# Side-chain preferences at an antibody interface with a Methylobacterium response regulatory domain

The target is a response regulatory domain-containing protein from Methylobacterium, with the sequence: MLDGRRVLIVEDEALVALELTEIVTGSNAHAVGPARTNREALALIDLEEIDVAILDLNLADGEATPTAECLIGKGVPVLICTGGVLPRAMRLMWPDLPILRKPLNPDRLVEALGALCAEPVGGGRM

The starting binder is an antibody Fv, with the sequences: VH: QVQLQQSGPRLVRPSQTLSLTCAISGDSIRSGVLVWSWIRQSPSRGLEWLGRTYYLVEFKDDYAVSVKSRITVNPDTSRNQFTLQLNSVTPEDTALYYCARFPNSFVRNRDKHYYWGQGTLVTVSS VL: QSALTQPASVSGSPGQSITISCTGTSSDTVGMNHVSWYQQHPDKAPKVLLYEVNKRPSGVSSRFSGSKSGNTASLTISGLQAEDQADYHCSSTADSDALVFGGGTKLTVL

The two are predicted to dock like this:
């Protein structure tokens, strides 16, 4: 359920970014961005509250690793949407990174984002 | 409080299938930020990660290369549990078996996300 | 065999500082930014001590600290106490497996 959530979209292809924006807003959520570069994404992360992010692997200014590091470091869940394979460096850093393969299915995208927004039930003491 | 309760036989004959269950209370197996794992421990090989399951749009599985041909980890949402099946066991599979809940790699600074079951010593012997 | 190697044993006297190493081997490529450390007392499940090299869960003493340099991560225990006598395991992500453990280190407090 994405109602009222703020969803960052990081995607350098304009038609894909528009498709993602329409899916997000159609689910009664707020689209943040889209950002086409790591630089743009990092600026939005500093300025906006973000509940979950959609991230392509390759952006106009290089691989999305810096953006992913920033989001994960802040505890913002990240969904990778890609037609390619995860770079080795990202696999080693985040072996369980959520990935949804292109071409996108809107229902699957919304379901994945909703699952990532769900808070885990906190445990007792370790 | 989150608890992981293990059950299953403690003696298995060579060539049979080892089957263990990990029942989850106080949390949901469908949490998208948590990873449900099986790990075993023996004096000769120490701790060994065997495999995991986690939910996004669907359950996904990863298995250790050393057991990939013989292992299945099965989630069961209706019973809120997950099972380990290890086929064609030999005495070298004798070990203390743990189930565990670990945070996803992008869930930083969420302490108290690590839970281990109580352990089940499984002996493989004729 | 394992993608991570640890010394089999380490010893120290109360009040001393000791360091346990965890080094990636040639058997696989290991993501050293994901190193975790676990403490295990006899007949108990492992307990997470550090994650992401140097991050300490609440409730874990500040006497435990972590670092990395190159292909080696280190756990340092300062002000060694009798209750620190336990097995210590490192873990991380490898190219072939989502999780690998080192062989473990037995710490003896003299």
């Amino acid at each position: 359920m994405l109602d009222g959530r703020r969803v960052l979209i990081v995607e350098d292809e304009a038609l894909v970014a528009l498709e993602l924006t329409e899916i997000v807003t159609g689910s009664n959520a707020h689209a943040v961005g889209p950002a086409r570069t790591n630089r743009e994404a990092l600026a939005l992360i500093d300025l906006e509250e973000i509940d979950v992010a959609i991230l392509d692997l390759n952006l106009a200014d290089g691989e999305a690793t810096p953006t992913a590091e920033c989001l994960i470091g802040k505890g913002v869940p990240v969904l990778i949407c890609t037609g390619g394979v995860l770079p080795r460096a990202m696999r080693l850093m985040w072996p369980d990174l959520p990935i949804l393969r292109k071409p996108l299915n809107p229902d699957r995208l919304v379901e994945a984002l909703g699952a990532l927004c769900a808070e885990p039930v906190g445990g007792g003491r370790m | 409080q989150v608890q992981l309760q293990q059950s299953g036989p403690r003696l298995v004959r060579p060539s049979q299938t080892l089957s263990l269950t990990c029942a989850i209370s106080g949390d949901s197996i469908r949490s998208g930020v948590l990873v449900w794992s099986w790990i075993r421990q023996s004096p000769s090989r120490g701790l060994e990660w065997l495999g995991r399951t986690y939910y996004l749009v669907e359950f996904k599985d990863d298995y250790a290369v050393s057991v990939k041909s013989r292992i299945t980890v099965n989630p069961d949402t209706s019973r809120n549990q997950f099972t380990l099946q290890l086929n064609s066991v030999t005495p070298e599979d004798t070990a203390l078996y743990y189930c565990a809940r670990f945070p996803n790699s992008f869930v930083r600074n969420r302490d108290k996300h690590y839970y281990w079951g109580q352990g089940t010593l499984v002996t493989v012997s004729s | 065999q394992s993608a991570l190697t640890q010394p089999a044993s380490v010893s120290g006297s109360p009040g001393q500082s000791i360091t346990i190493s965890c080094t990636g081997t040639s058997s696989d490529t290991v993501g050293m930014n994901h190193v975790s450390w676990y403490q295990q007392h006899p007949d108990k499940a492992p307990k997470v001590l550090l994650y992401e090299v140097n991050k300490r869960p609440s409730g874990v003493s500040s006497r435990f600290s972590g670092s990395k340099s190159g292909n080696t991560a280190s756990l340092t225990i300062s002000g060694l106490q009798a209750e620190d006598q336990a097995d210590y395991h490192c873990s991380s992500t490898a190219d072939s497996d989502a999780l690998v453990f080192g062989g473990g280190t037995k710490l003896t407090v003299l």

The site combines a target loop, Trp94 to Pro98, with the helical surfaces on either side. The light chain faces the helix bearing Arg88, Arg91, Leu92 and Met93, while the heavy chain extends from the loop across the helix running from Arg108 to Glu119. Residues are numbered sequentially along each chain, not by an antibody convention.

Each round mutates the template, meaning the best design so far. Every gain, loss or unchanged result, like every structure, is computed rather than measured.

## Light CDR1 and heavy CDR3

Round 1 makes light T29V, which is predicted to bind more weakly than the starting template. Light Thr29, in CDR1, hydrogen-bonds to target Arg88. Valine is similar in size but has no hydroxyl, so loss of that bond is a plausible cause, although the variant cannot be placed reliably on the target.

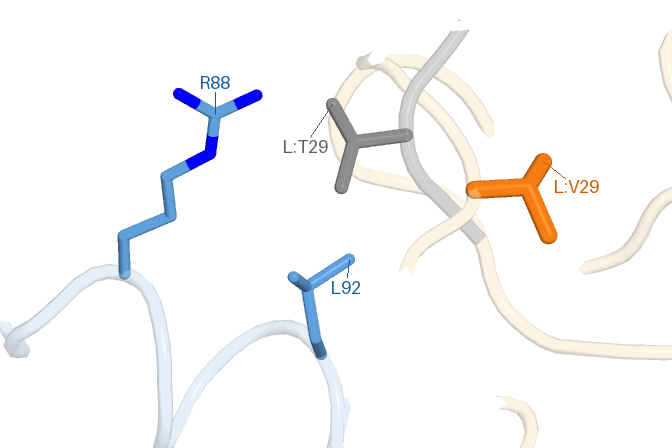
Light T29V is laid onto the template's pose beside target Arg88 and Leu92, with the old side chain gray, the new one orange and target residues blue. Throughout, dashed lines are the polar contacts of just the one model drawn; a bond that most other predictions lack is treated as absent in the text.

Heavy S105K, in round 2, is disfavored by the calculation. Heavy Ser105, in CDR3, hydrogen-bonds to target Asp96 through both backbone and side chain. Lysine might seem a natural partner for aspartate, but the variant has no dependable modelled orientation. The serine's contacts suggest that a short polar group fits here better than a long charged one.

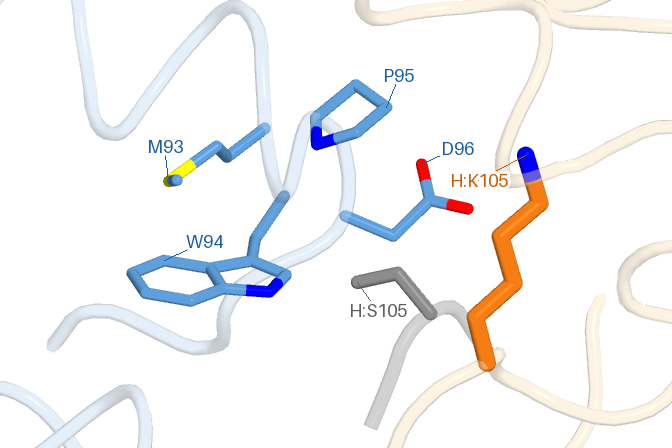
Heavy S105K is shown with target Met93, Trp94, Pro95 and Asp96.

Round 3 introduces heavy R108L, and predicted binding weakens. This CDR3 arginine only grazes target Ile72, and the position of the leucine variant on the target is uncertain. The contacts do not explain the loss, and the starting design remains the template.

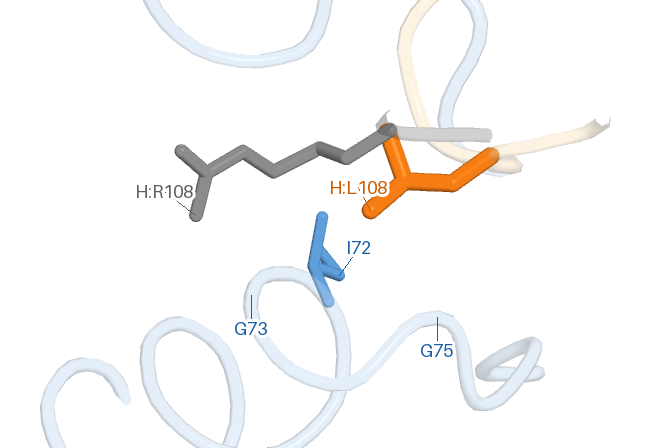
Heavy R108L is shown near target Ile72, Gly73 and Gly75.

## Heavy CDR1 and the target's C-terminal helix

In round 4, heavy V33K leaves predicted binding about the same. Lysine rests against target Pro120 as valine does, presumably using the hydrocarbon part of its side chain. Elsewhere, heavy Lys112 loses contact with target Met126 at no evident net cost. The mutation is not kept.

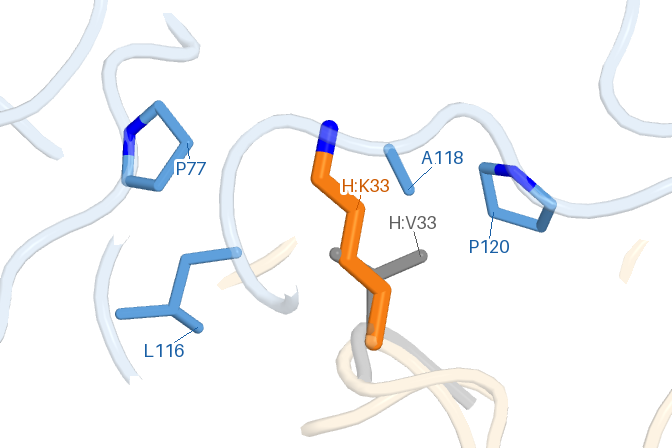
Heavy V33K is shown with target Pro77, Leu116, Ala118 and Pro120.

Round 5 makes heavy G32V, which is predicted to bind far more tightly. Glycine, with no side chain, only skims target Ala115 and Leu116. Valine settles against both and against Glu119, to which its backbone also hydrogen-bonds. Covering this largely nonpolar patch with a compact branched group probably accounts for much of the gain.

The binder also shifts on the target. Heavy Ser31 gains a hydrogen bond to Glu119, heavy Val33 moves from Pro120 to Glu119, and heavy Arg52 forms a salt bridge with Asp96. In exchange, heavy Leu34 leaves target Pro120 and heavy Tyr55 loses its hydrogen bond to target Glu111. This variant becomes the template.

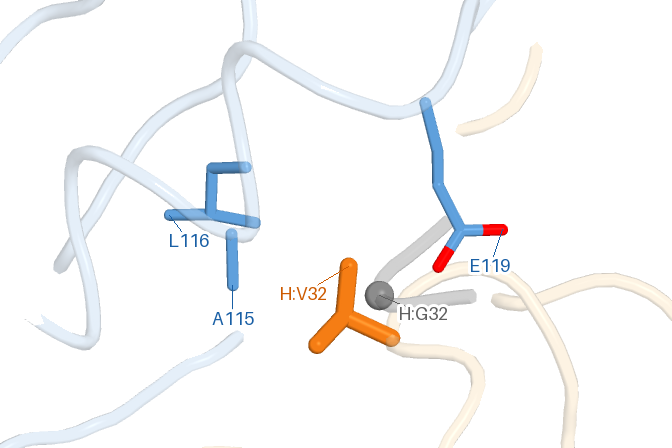
Heavy G32V is shown with target Ala115, Leu116 and Glu119.

## The flanking helices

Round 6 combines heavy E58T + light H34Y + light D95Y, and the calculation disfavors the set. In heavy CDR2, Glu58 forms a salt bridge with target Arg108, which threonine scarcely reaches. In light CDR1, Tyr34 stays against target Met93 but lacks the histidine's hydrogen bond to its backbone. In light CDR3, Tyr95 contacts target Arg88 and Arg91 and keeps a backbone hydrogen bond to the latter, but gives up the aspartate's salt bridges to both.

A new hydrogen bond from light Thr93 to the backbone of target Leu92 does not compensate. Removing acidic partners from the target's arginines is a likely cause, though no single mutation can be blamed. None is carried forward.

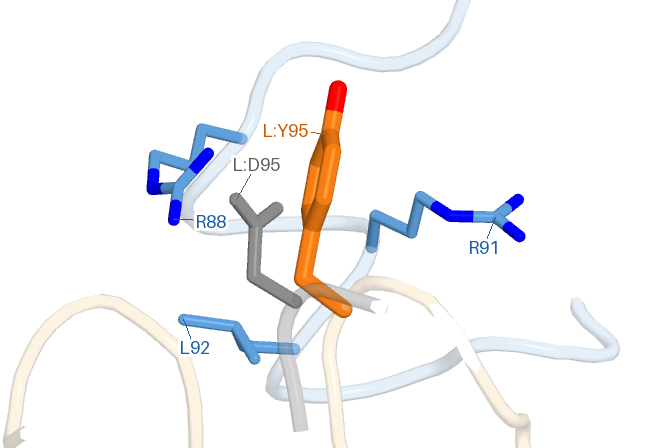
Light D95Y is shown with target Arg88, Arg91 and Leu92.

## The central loop and its neighbors

Heavy F106W, in round 7, is predicted to bind more tightly. In the template, this CDR3 phenylalanine lies among target Ile72, Leu97, Pro98, Leu116 and Val121. Tryptophan retains those hydrophobic contacts, extends to target Asp96 and hydrogen-bonds to its backbone, while heavy Asn104 loses its own bond to that backbone. The indole appears to suit a nonpolar pocket with a polar edge, since it offers both a broad ring and an NH donor. Trp106 joins Val32 in the template.

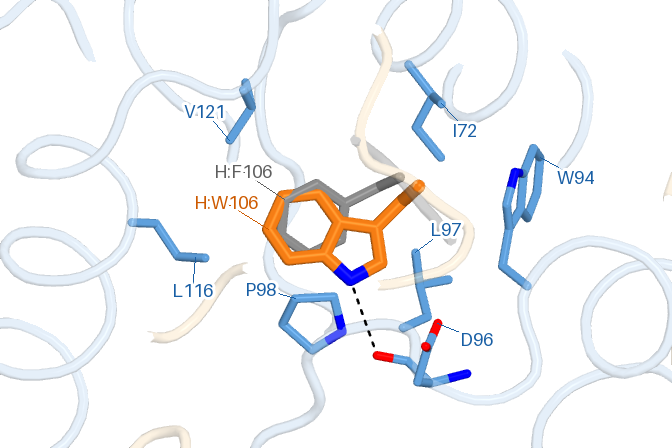
Heavy F106W is shown among target Ile72, Trp94, Asp96, Leu97, Pro98, Leu116 and Val121.

Round 8 tests light T93Y, with an essentially neutral result. Light Thr93, in CDR3, sits against target Leu92 and Pro95, and tyrosine adds Met93 to these. There seems to be room for a ring, but the extra contact brings no computed advantage, so threonine stays.

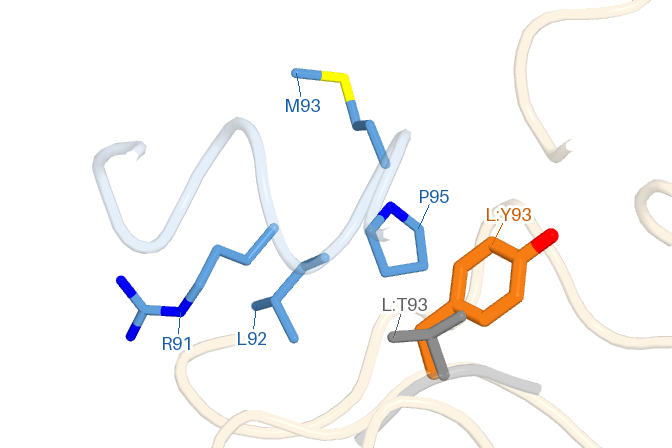
Light T93Y is shown with target Arg91, Leu92, Met93 and Pro95.

With heavy R52Y, round 9 yields weaker predicted binding. Heavy Arg52, in CDR2, donates a hydrogen bond to the backbone of target Pro95 and pairs with the charge of Asp96. Tyrosine makes only marginal contact with either. Light Ala98 comes to rest on Pro95, but this is apparently a poor substitute for the lost polar interactions.

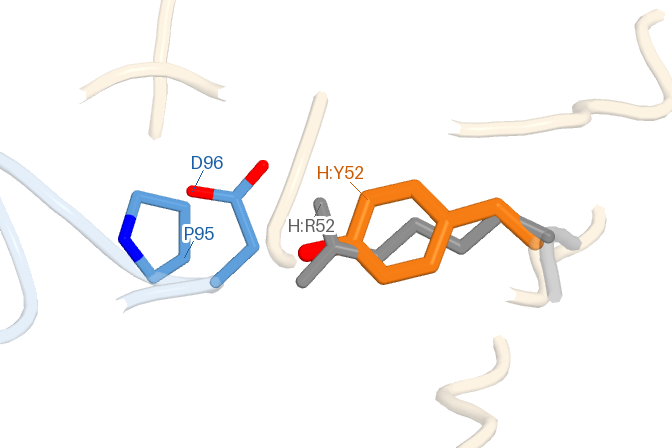
Heavy R52Y is shown beside target Pro95 and Asp96.

Light G31K, the mutation of round 10, is disfavored. This CDR1 glycine lies at the limit of contact with target Leu92, whereas lysine leans on it, and the backbone of light Asp28 gains a hydrogen bond to target Arg88. These added contacts do not explain the result. Positive charge near an arginine-bearing helix, or loss of glycine's backbone freedom, may outweigh them.

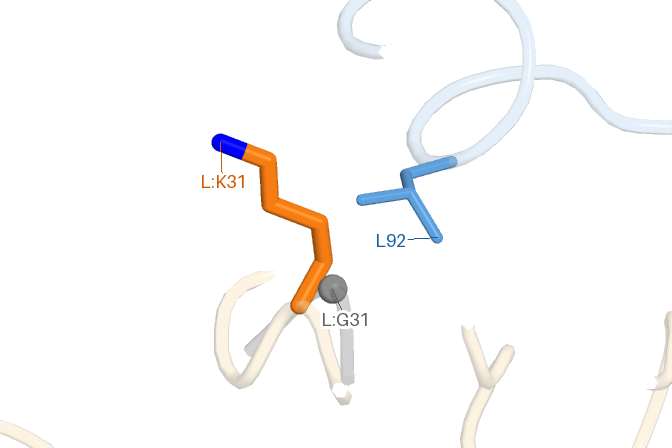
Light G31K is shown next to target Leu92.

In round 11, heavy N104K makes no appreciable difference to predicted binding. The CDR3 asparagine touches target Asp96 and hydrogen-bonds to it. Lysine preserves the contact but not the bond, and forms no salt bridge. The asparagine's bond therefore seems dispensable, and the template is unchanged.

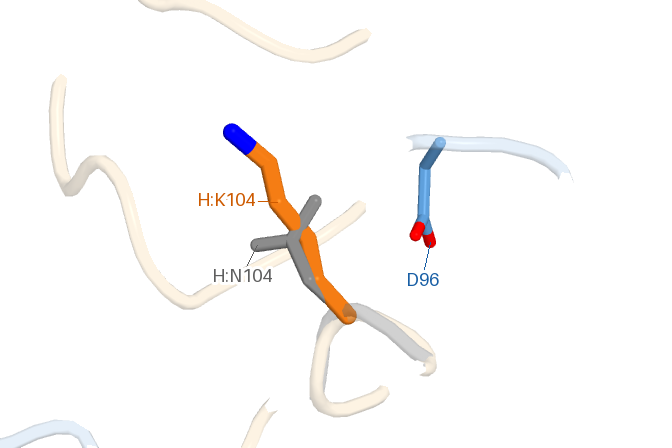
Heavy N104K is shown next to target Asp96.

## Heavy CDR1 and CDR2

Round 12 makes heavy V32H, which is predicted to bind more weakly. Histidine retains contact with target Ala115 but loses Leu116 and Glu119, including the backbone hydrogen bond. Light Thr93 gains a bond to the backbone of target Leu92 without offsetting this. Comparing the three residues tried at heavy position 32 suggests that glycine is too small for the patch and histidine too bulky or polar.

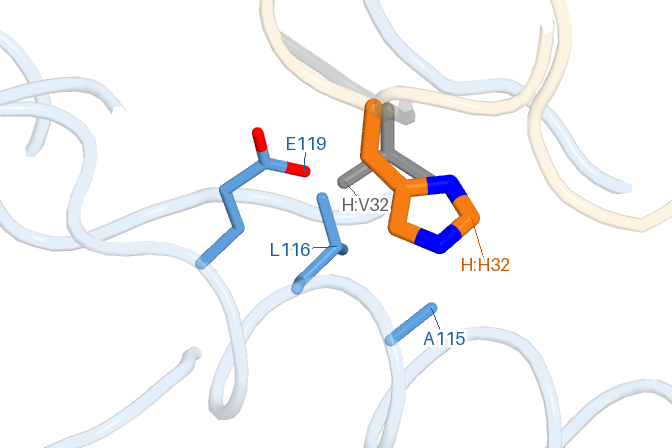
Heavy V32H is shown with target Ala115, Leu116 and Glu119.

Heavy R52V follows in round 13 and is disfavored by the calculation. Valine makes no persistent contact with the target, so the arginine's bonds to Pro95 and Asp96 disappear, while light Ala98 again meets Pro95. Since neither an aromatic nor a small aliphatic residue substitutes, the position probably depends on arginine's combination of reach, charge and hydrogen-bond donors.

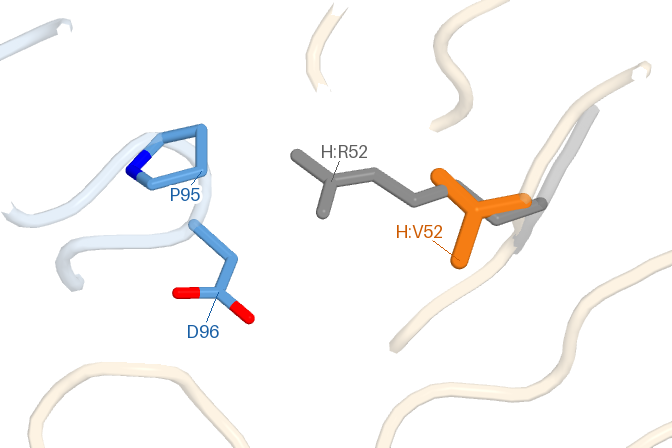
Heavy R52V is shown beside target Pro95 and Asp96.

## Both CDR3 loops around target Pro95

Round 14 introduces heavy S105R, and predicted binding falls. Arginine keeps the backbone hydrogen bond to target Asp96, lies against Pro95 and Asp96, and even forms a salt bridge with the latter. However, serine's side-chain hydrogen bond and its contact with target Trp94 are gone, and heavy Leu56 separates from target Leu116. Together with the lysine result, this suggests that a long basic residue fits poorly here even when its charge finds a partner.

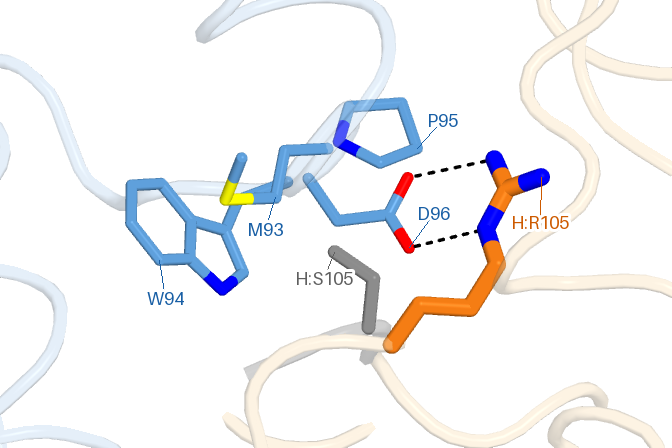
Heavy S105R is shown with target Met93, Trp94, Pro95 and Asp96.

In round 15, light T93R is predicted to bind more weakly. Arginine retains threonine's contacts with target Leu92 and Pro95, reaches Met93 and hydrogen-bonds to its backbone, so the contacts alone give no reason for the loss. Because tyrosine is tolerated, bulk is a less likely cause than positive charge near target Arg88 and Arg91. The template still carries only heavy G32V + F106W.

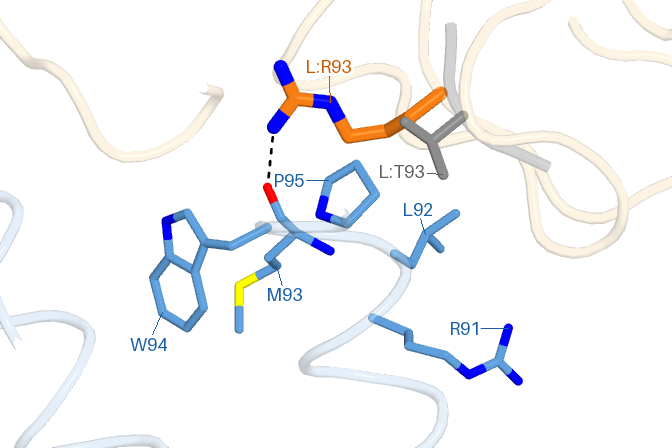
Light T93R is shown with target Arg91, Leu92, Met93, Trp94 and Pro95.

## The heavy chain near target Asp96 and Glu119

Round 16 combines heavy V33R + L34Y + N104A, and the calculation favors it. In CDR1, Val33 touches target Glu119, whereas Arg33 has no lasting target contact, and neither leucine nor tyrosine at position 34 has one. In CDR3, Ala104 gives up the asparagine's hydrogen bond and only brushes target Asp96.

The new interaction lies elsewhere, in a salt bridge between heavy Arg108 and target Glu119. The mutations may act indirectly, by changing how the loops sit, but their separate contributions are unresolved. All three are kept.

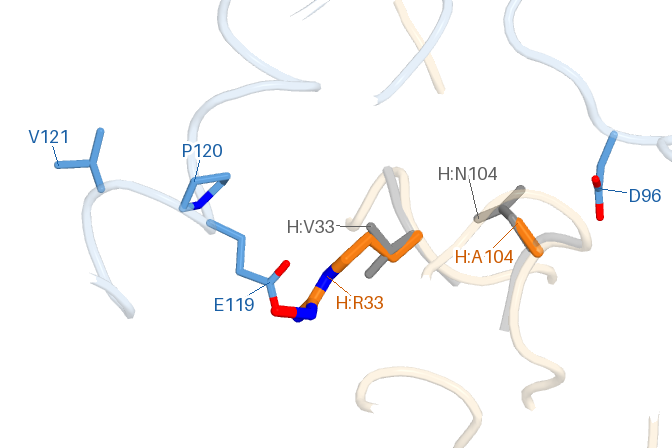
Heavy V33R + N104A is shown with target Asp96, Glu119, Pro120 and Val121.

## The interface as a whole

The best design carries heavy G32V + V33R + L34Y + N104A + F106W with an unchanged light chain. It is predicted to bind far more tightly than the start, and its interface is modelled with confidence.

Its sequences are: VH: QVQLQQSGPRLVRPSQTLSLTCAISGDSIRSVRYVWSWIRQSPSRGLEWLGRTYYLVEFKDDYAVSVKSRITVNPDTSRNQFTLQLNSVTPEDTALYYCARFPASWVRNRDKHYYWGQGTLVTVSS VL: QSALTQPASVSGSPGQSITISCTGTSSDTVGMNHVSWYQQHPDKAPKVLLYEVNKRPSGVSSRFSGSKSGNTASLTISGLQAEDQADYHCSSTADSDALVFGGGTKLTVL

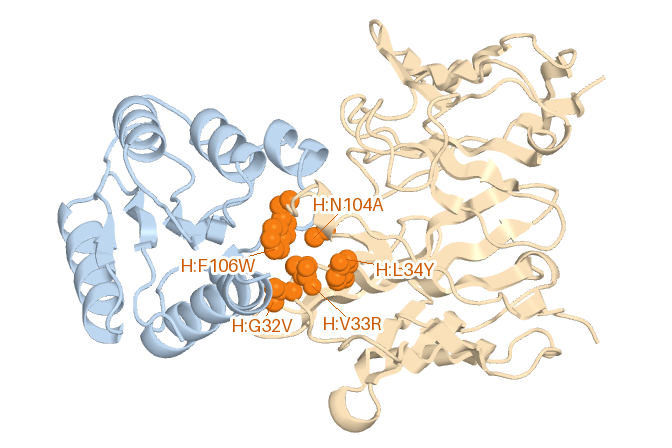
The final complex is shown with the target pale blue, the binder pale orange and the side chains that differ from the start as orange spheres.

The predictions favor a binder that covers the nonpolar surface around target Leu116 with well-fitted side chains. A compact valine at heavy 32 meets Ala115 and Leu116, and tryptophan at heavy 106 lies among Ile72, Leu97, Pro98 and Leu116 while bonding to the Asp96 backbone. Heavy Leu56 and Val57 extend this coverage to target Ala112, although neither is varied here.

At the central loop, the calculation prefers a small hydroxyl residue at heavy 105 for target Asp96, and arginine at heavy 52, whose bond to the Pro95 backbone persists in the final model although its salt bridge does not. Toward the edges, it favors keeping heavy Arg108, which ends up paired with target Glu119, and light Thr29. Acidic residues at light 95 and heavy 58 and histidine at light 34 are supported only as a group. Heavy 33 and 104 are more permissive, and light 93 accepts threonine or tyrosine.

On these predictions, the changes to avoid are long basic side chains at heavy 105, glycine or histidine at heavy 32, uncharged replacements for heavy Arg52 or Arg108, and added positive charge at light 31 or 93, opposite the helix bearing target Arg88 and Arg91.